# Mutating an antibody Fv against a hemerythrin HHE cation-binding protein

## The starting design

The starting design is an antibody Fv that rests its heavy and light chain loops against a mostly helical surface of a hemerythrin HHE cation-binding protein from Pseudomonadota. The target sequence may represent one domain of that protein. All structures and binding effects described here are computed rather than measured, and may be mistaken.

Target sequence: MKRSPVLLTLSREHHRALVLALRIARCHDGAGQAALRHSVPRIFRDELVPHFQEEEQGVLPQLVMAGESALVQRTLEEHRQMRDLVARLESGDLSSLKPFAILLKAHIQFEERELFATAQAVLPSHYLDQHD

Starting design: VH: DVQLQESGPSLVKPSQTLSLTCSVTGDSVTNFGWSWIRKFPGNRLEYMGYVYYNGKTKYNPSLKSRISITRDTSKNQYYLDLNSVTTEDTATYYCANGHGDYWGQGTLVTVSA VL: DIVLTQSPATLSVTPGNSVSLSCRASQSVYGYLHWYQQKSHESPRLLIKAASELMSGIPSRFSGSGSGTDFTLSINSVETEDFGMYFCQQYLSDPHTFGGGTKLEIK

The two are predicted to dock like this:
Amino acid sequence: MKRSPVLLTLSREHHRALVLALRIARCHDGAGQAALRHSVPRIFRDELVPHFQEEEQGVLPQLVMAGESALVQRTLEEHRQMRDLVARLESGDLSSLKPFAILLKAHIQFEERELFATAQAVLPSHYLDQHD
Amino acid sequence: DVQLQESGPSLVKPSQTLSLTCSVTGDSVTNFGWSWIRKFPGNRLEYMGYVYYNGKTKYNPSLKSRISITRDTSKNQYYLDLNSVTTEDTATYYCANGHGDYWGQGTLVTVSA
Amino acid sequence: DIVLTQSPATLSVTPGNSVSLSCRASQSVYGYLHWYQQKSHESPRLLIKAASELMSGIPSRFSGSGSGTDFTLSINSVETEDFGMYFCQQYLSDPHTFGGGTKLEIK
């Protein structure tokens, strides 16, 4: 999909996040889940939290100003839910692995299909054409 | 620098329509969203509504169908119309950009018979 | 509507002392909260955007903190030009709403 510069970096990061969701979904054995208990929080902190913060400090405030508060609130709520699931995983609740993978995949699809598509359609070109 | 200036009547009779103009200089009215805010006696602020840069509007439900916000891109202005006013609509009216960093000086509108 | 409750309603302070102003939201606004100052016969001035981001030209003695439902505006070493009204505003949920204000006055 063709993305404006401001969204392009965010879209590229979605690929690695989808790979993570798939790894969790394919994992059915206890040893693999125990390994994911340690690697998922690290990946989340190092890659997804900065990704969420970039959205929360950049495109989401712009979308509020463009009248898309409902999309923004959904994005923020899904970010909160994922933070909560990872915190439960860190505390030893392996049952949060599969819900996290399901939410992460659905969230990325929502961002690509609805959030970023709307941003590309409604935000002013002077914002969208910014480069990193 | 962006500058905003309210203009319109200072006295309106009950049941009439209050009409205000915000003149914008220093940037195009189409580059941002723009709002109307009012301050009642007693220092209560109320966000009245907003016109987005694409021309869509969102109004405070408390004003229901009484409010209309429009713009004229050729004059670089946007407008407030508030229908069927009562004395409870007496307030200082401000125009502001959507980011909240530029405000007009405010205009006091009194609704009185 | 999201209700913003500011406390105290009035805060009397001797210049040079530090103060904190509270704003509480009835539901989470995450970081989508602004702080404004309004002096007599002036328009509101944006001090802090997005809960903690100090606007250009605002003195560094002002700072904002908090997220979710509890927010604080802090003024270190209040100066005489700081007296006036302070408002918080949430801009996440429609309609956008303001707090009732805190009056900062000389003691």

Heavy and light chain residues carry the prefixes H: and L:, and residues without a prefix belong to the target. Numbering is sequential along each chain and follows no antibody scheme.

In CDR-H2, H:Y52 lies against M65, A66 and G67, where a target helix runs into a loop. H:Y53 contacts L123 and P124 and hydrogen bonds to the backbone of V122. In CDR-L1, L:Y30 touches L76 and hydrogen bonds to E77, while L:Y32 covers the hydrophobic V64, V72 and L76. In CDR-L3, L:L92 meets Q73 and L76, and its backbone hydrogen bonds to S69.

Each trial mutates the parent sequence, meaning the best design so far, and is judged against it.

## Trial 1: L:Y30W

This mutation puts tryptophan in place of the CDR-L1 tyrosine that touches L76 and hydrogen bonds to E77. The modelled interface is essentially unchanged, and the parent sequence stays.

L:W30 lies against L76, E77 and R80, but the hydrogen bond is gone and L:Y32 loses contact with V72. The broader ring may gain about as much as these losses cost.

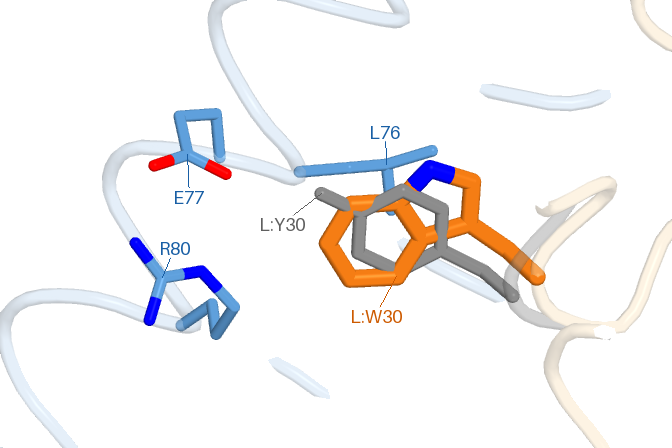
Close-up of L:Y30W with L76, E77 and R80, showing the old side chain in gray, the new one in orange and target residues in blue. Throughout, dashed lines are the polar contacts of just the one model drawn; the text follows the consensus of the predictions, so the two can differ.

## Trial 2: H:Y53F and L:Y30S

H:Y53F removes the hydroxyl from the tyrosine that bonds to the V122 backbone and contacts L123 and P124. L:Y30S removes the ring beside L76 and E77. The pair underperforms in silico and is dropped.

The variant cannot be placed reliably on the target, so its contacts are unknown. Either a lost hydrogen bond or the lost aromatic surface could be responsible, and the two mutations cannot be judged separately.

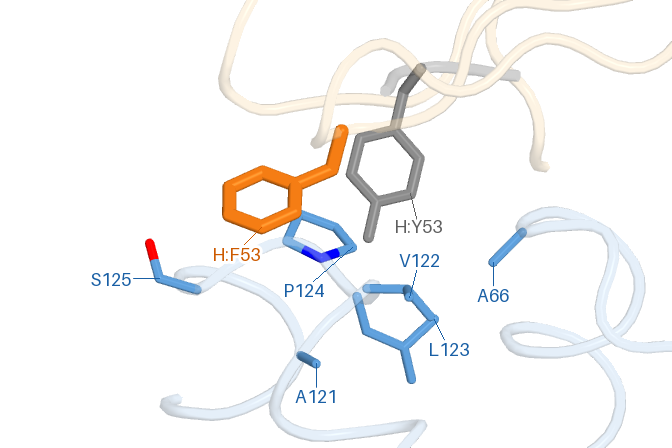
Close-up of H:Y53F with the target segment from A121 to S125 and with A66.

## Trial 3: L:G31N and L:H96W

Neither L:G31 in CDR-L1 nor L:H96 in CDR-L3 has a persistent contact with the target. With asparagine and tryptophan in their places, the modelled interface improves greatly, and both mutations enter the parent sequence.

L:W96 reaches V64 and M65, whereas L:N31 still has no lasting contact. Elsewhere, H:K58 gains a hydrogen bond to the G67 backbone. A large indole suits these nonpolar target side chains and is a plausible source of the gain, although this trial cannot exclude an indirect contribution from L:N31.

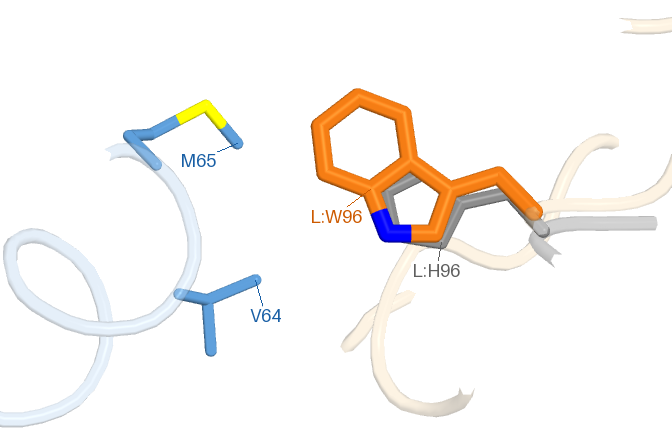
Close-up of L:H96W with V64 and M65.

## Trial 4: L:W96Y

Tyrosine replaces the newly introduced tryptophan that contacts V64 and M65, while L:N31 remains. In silico, the variant underperforms by a wide margin, so tryptophan is retained.

No dependable binding arrangement emerges. Because only position 96 changes, the result shows that the prediction relies on this tryptophan. The smaller, more polar phenol probably cannot cover V64 and M65 as the indole does.

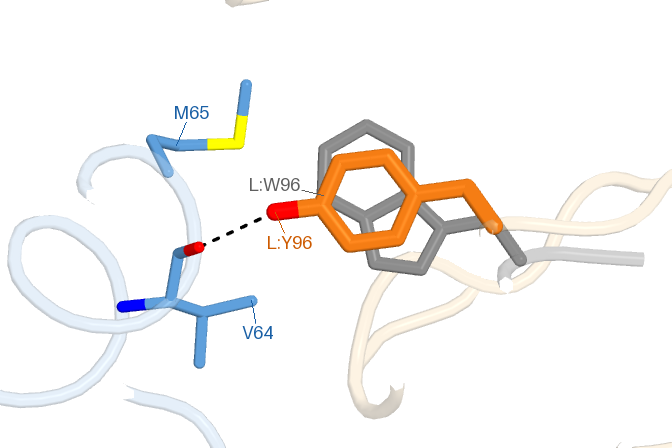
Close-up of L:W96Y with V64 and M65.

## Trial 5: H:G33S

H:G33, in CDR-H1, makes no consistent contact with the target. Giving it a serine side chain improves the modelled interface, and the mutation is carried forward.

H:S33 hydrogen bonds to the backbone of M65, while H:Y50 loses its own bond to that backbone. Near the end of a helix, backbone carbonyls are often free to accept a hydrogen bond. The short serine may be the better placed partner, and replacing glycine may also steady the loop.

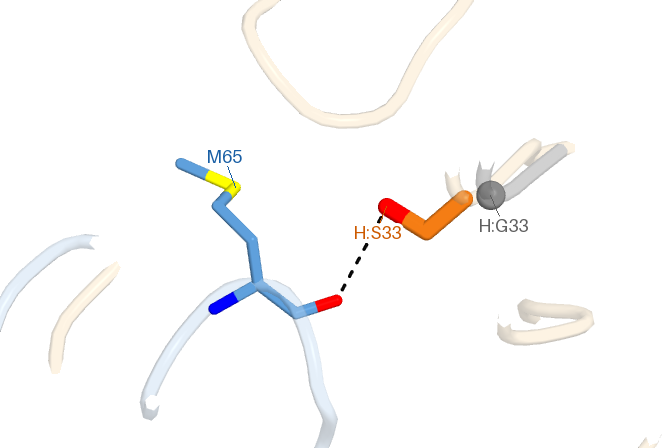
Close-up of H:G33S with M65.

## Trial 6: L:Y91F and L:L92F

Two adjacent CDR-L3 residues become phenylalanine. In the parent sequence, L:Y91 rests against M65, and L:L92 touches Q73 and bonds to S69 through its backbone. The modelled interface deteriorates, and neither mutation is kept.

L:F91 still contacts M65. L:F92 still touches Q73, but its backbone hydrogen bond moves from S69 to Q73, and H:N31 gains a contact with the target's H126. The bulkier residue at 92 may shift the loop, or the missing hydroxyl at 91 may matter; the paired change does not distinguish these explanations.

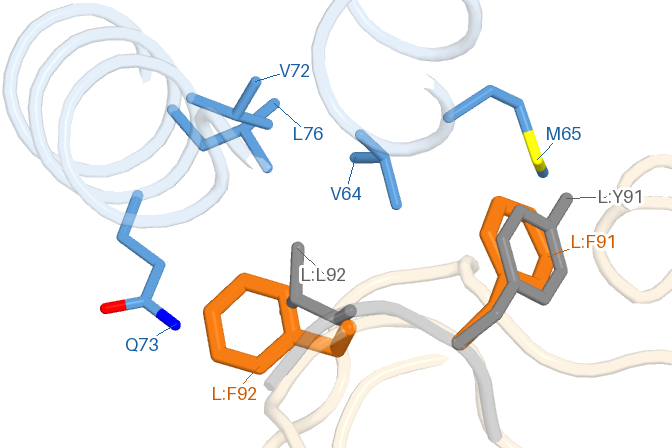
Close-up of L:L92F and L:Y91F with V64, M65, V72, Q73 and L76.

## Trial 7: L:S93R

L:S93 only grazes Q73, and the mutation gives this CDR-L3 position a long, positively charged side chain. The arginine variant underperforms the parent sequence in silico and is set aside.

L:R93 lies along Q73 and hydrogen bonds to it, but L:W96 loses contact with V64. A polar bond that competes with water may be poor compensation for disturbed hydrophobic packing.

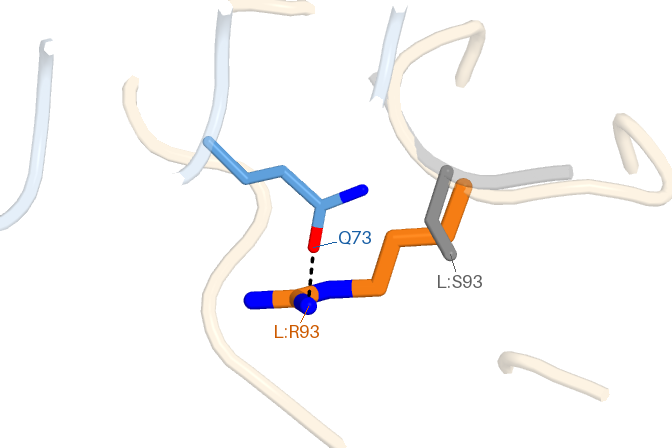
Close-up of L:S93R with Q73.

## Trial 8: H:Y53M and L:Y32F

At this stage H:Y53 contacts A66 and P124, and L:Y32 contacts P61, V64, V72 and L76. Changing them to methionine and phenylalanine, respectively, makes the modelled interface deteriorate. Both tyrosines stay.

H:M53 keeps P124 but loses A66. L:F32 keeps the tyrosine's contacts and adds L60, while the bond from H:K58 to G67 disappears. A flexible methionine may bridge the two target segments less well than a ring, but the loss cannot be assigned to either mutation alone.

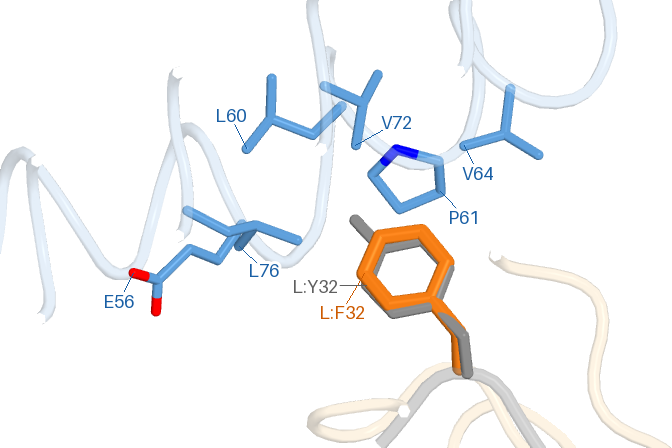
Close-up of L:Y32F with E56, L60, P61, V64, V72 and L76.

## Trial 9: L:Y32W

Here the tyrosine over P61, V64, V72 and L76 is changed on its own, to tryptophan. The modelled interface deteriorates sharply, and the parent sequence is unchanged.

L:W32 retains those contacts and also reaches L60, yet the hydrogen bonds from H:K58 to G67 and from L:L92 to S69 are lost. The larger ring may push the Fv out of register with the target. Both substitutions at this position reach L60, and neither variant benefits overall.

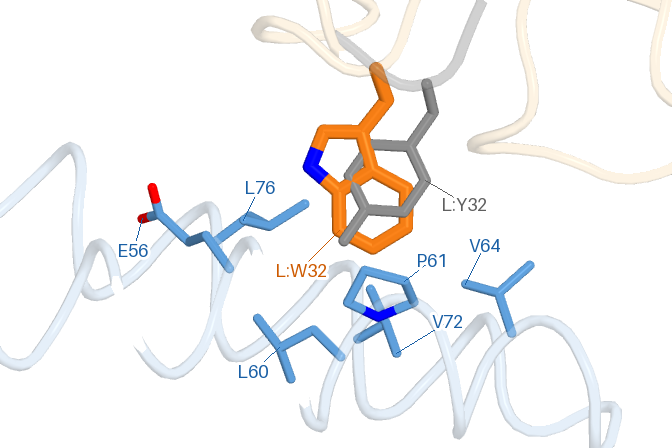
Close-up of L:Y32W with E56, L60, P61, V64, V72 and L76.

## Trial 10: L:Y91H

Histidine replaces the CDR-L3 tyrosine that rests against M65. This variant underperforms in silico and is not adopted.

L:H91 makes only marginal contact with V64 and M65. The heavy chain also loses the bonds from H:S33 to M65 and from H:K58 to G67. The smaller, more polar ring probably supports M65 less well, which could loosen the neighbouring contacts.

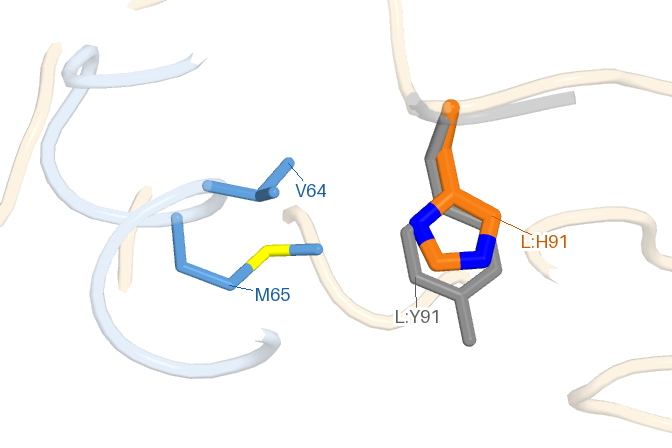
Close-up of L:Y91H with V64 and M65.

## Trial 11: L:W96Y

The tryptophan against V64 and M65 is again changed to tyrosine, now in a parent sequence that contains H:S33. The variant heavily underperforms in silico, and L:W96 remains.

As in trial 4, the model finds no reliable placement for the Fv. The heavy chain serine evidently does not make up for the missing indole.

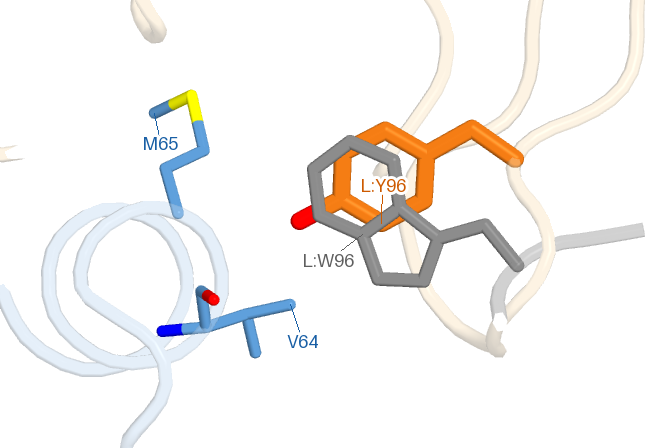
Close-up of L:W96Y with V64 and M65.

## Trial 12: H:G98N

H:G98 sits in the short CDR-H3 and only brushes M65. With asparagine here, the design strongly outperforms the parent sequence in silico and replaces it.

H:N98 also touches M65 only lightly, so the contacts do not explain the gain. Asparagine might restrict the loop to a favorable shape, but this is conjecture.

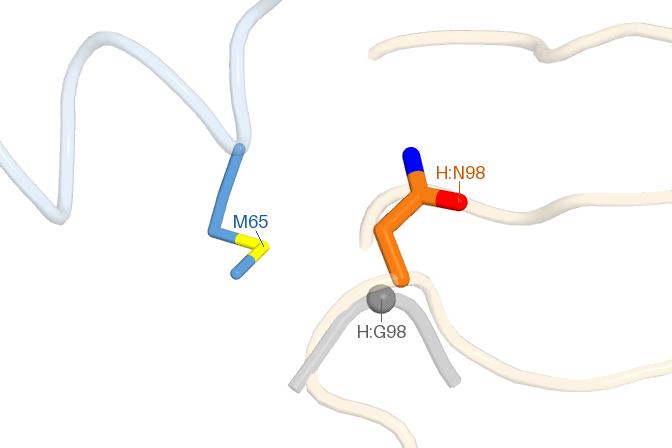
Close-up of H:G98N with M65.

## Trial 13: L:L92D

Aspartate replaces the leucine that contacts Q73 and bonds to S69 through its backbone. A large deterioration of the modelled interface follows, and leucine is kept.

L:D92 no longer packs against Q73. Its backbone hydrogen bond switches to Q73, and L:S93 also bonds to that residue. A carboxylate is probably costly to shield from water near V72 and L76. The phenylalanine variant of trial 6 shows the same switch away from S69, which suggests that leucine's shape helps position the loop.

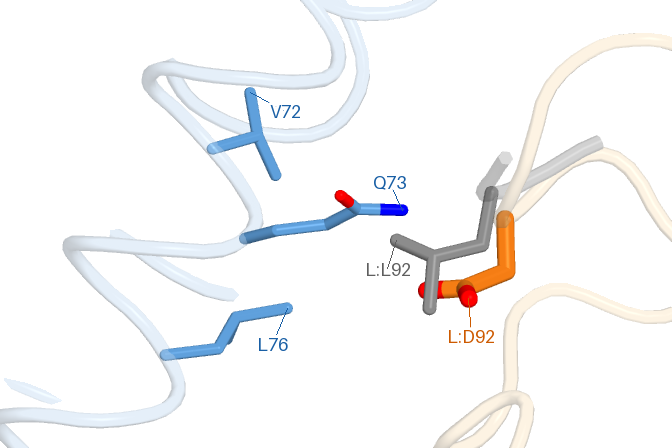
Close-up of L:L92D with V72, Q73 and L76.

## Trial 14: H:Y52G

This mutation removes the whole side chain that lies across M65, A66 and G67. The glycine variant underperforms severely in silico and is discarded.

H:G52 has no stable contact with the target. H:Y50 now touches G67 and H:N98 bonds to the M65 backbone, while L:L92 loses its bond to S69. These rearrangements apparently cannot replace a flat ring over a stretch where small side chains leave the target backbone accessible.

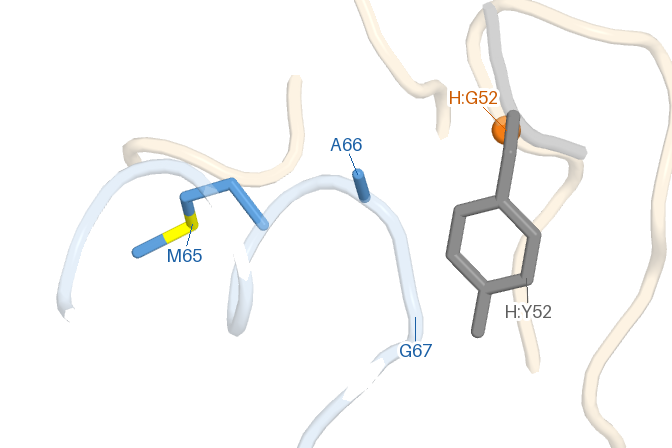
Close-up of H:Y52G with M65, A66 and G67.

## Trial 15: L:Y91K

The tyrosine beside M65 becomes a flexible, charged lysine. The modelled interface deteriorates, so the tyrosine stays.

Like histidine before it, L:K91 only skims V64 and M65. Both results suggest that M65 is better served by a broad, uncharged ring. Phenylalanine preserves that contact, but its only trial includes a second mutation, leaving the role of the hydroxyl unresolved.

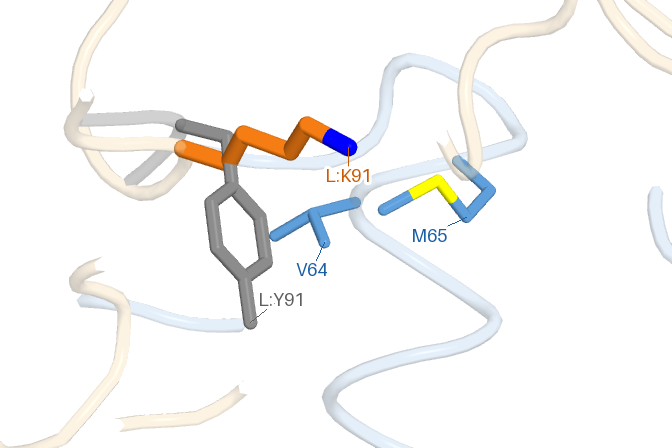
Close-up of L:Y91K with V64 and M65.

## The final design

The best design is the one from trial 12, which carries H:G33S, H:G98N, L:G31N and L:H96W. It far outperforms the starting design in silico, and its interface is predicted with confidence.

Final design: VH: DVQLQESGPSLVKPSQTLSLTCSVTGDSVTNFSWSWIRKFPGNRLEYMGYVYYNGKTKYNPSLKSRISITRDTSKNQYYLDLNSVTTEDTATYYCANNHGDYWGQGTLVTVSA VL: DIVLTQSPATLSVTPGNSVSLSCRASQSVYNYLHWYQQKSHESPRLLIKAASELMSGIPSRFSGSGSGTDFTLSINSVETEDFGMYFCQQYLSDPWTFGGGTKLEIK

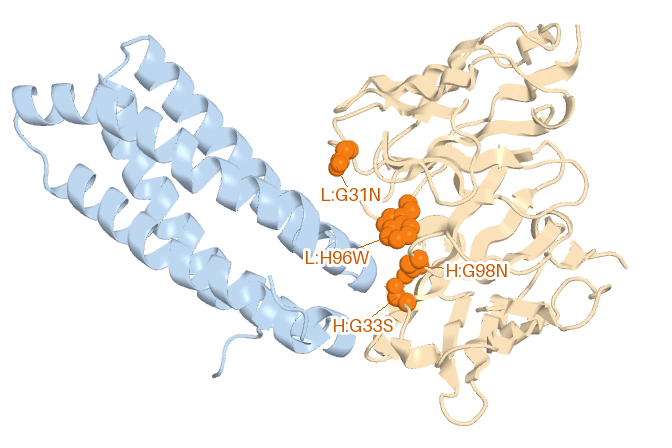
The whole final complex, with the target in pale blue, the binder in pale orange and the side chains that differ from the start as orange spheres.

## What this target wants from a binder

The predictions favor a binder that surrounds V64 and M65 with aromatic side chains. L:W96 contacts both, L:Y91 and H:H99 meet M65, and H:Y52 covers M65 through G67. L:Y32 extends this surface to V72 and L76, and H:Y53 links A66 with P124. Beside L76, L:Y30 tolerates a change to tryptophan without benefit.

The favored polar contacts involve backbone atoms: H:S33 bonds to the M65 backbone, H:K58 to the G67 backbone, and the backbone of L:L92 to S69. Asparagine is strongly preferred to glycine at H:98 for reasons the contacts leave open, while the contribution of L:N31 is untested on its own.

The predictions disfavor tyrosine at L:96, removal of the ring at H:52, tryptophan at L:32, histidine or lysine at L:91, and the charged residues tried at L:92 and L:93. Extra contacts with L60 or Q73 bring no predicted advantage when they come at the expense of the packing and hydrogen bonds between V64 and S69.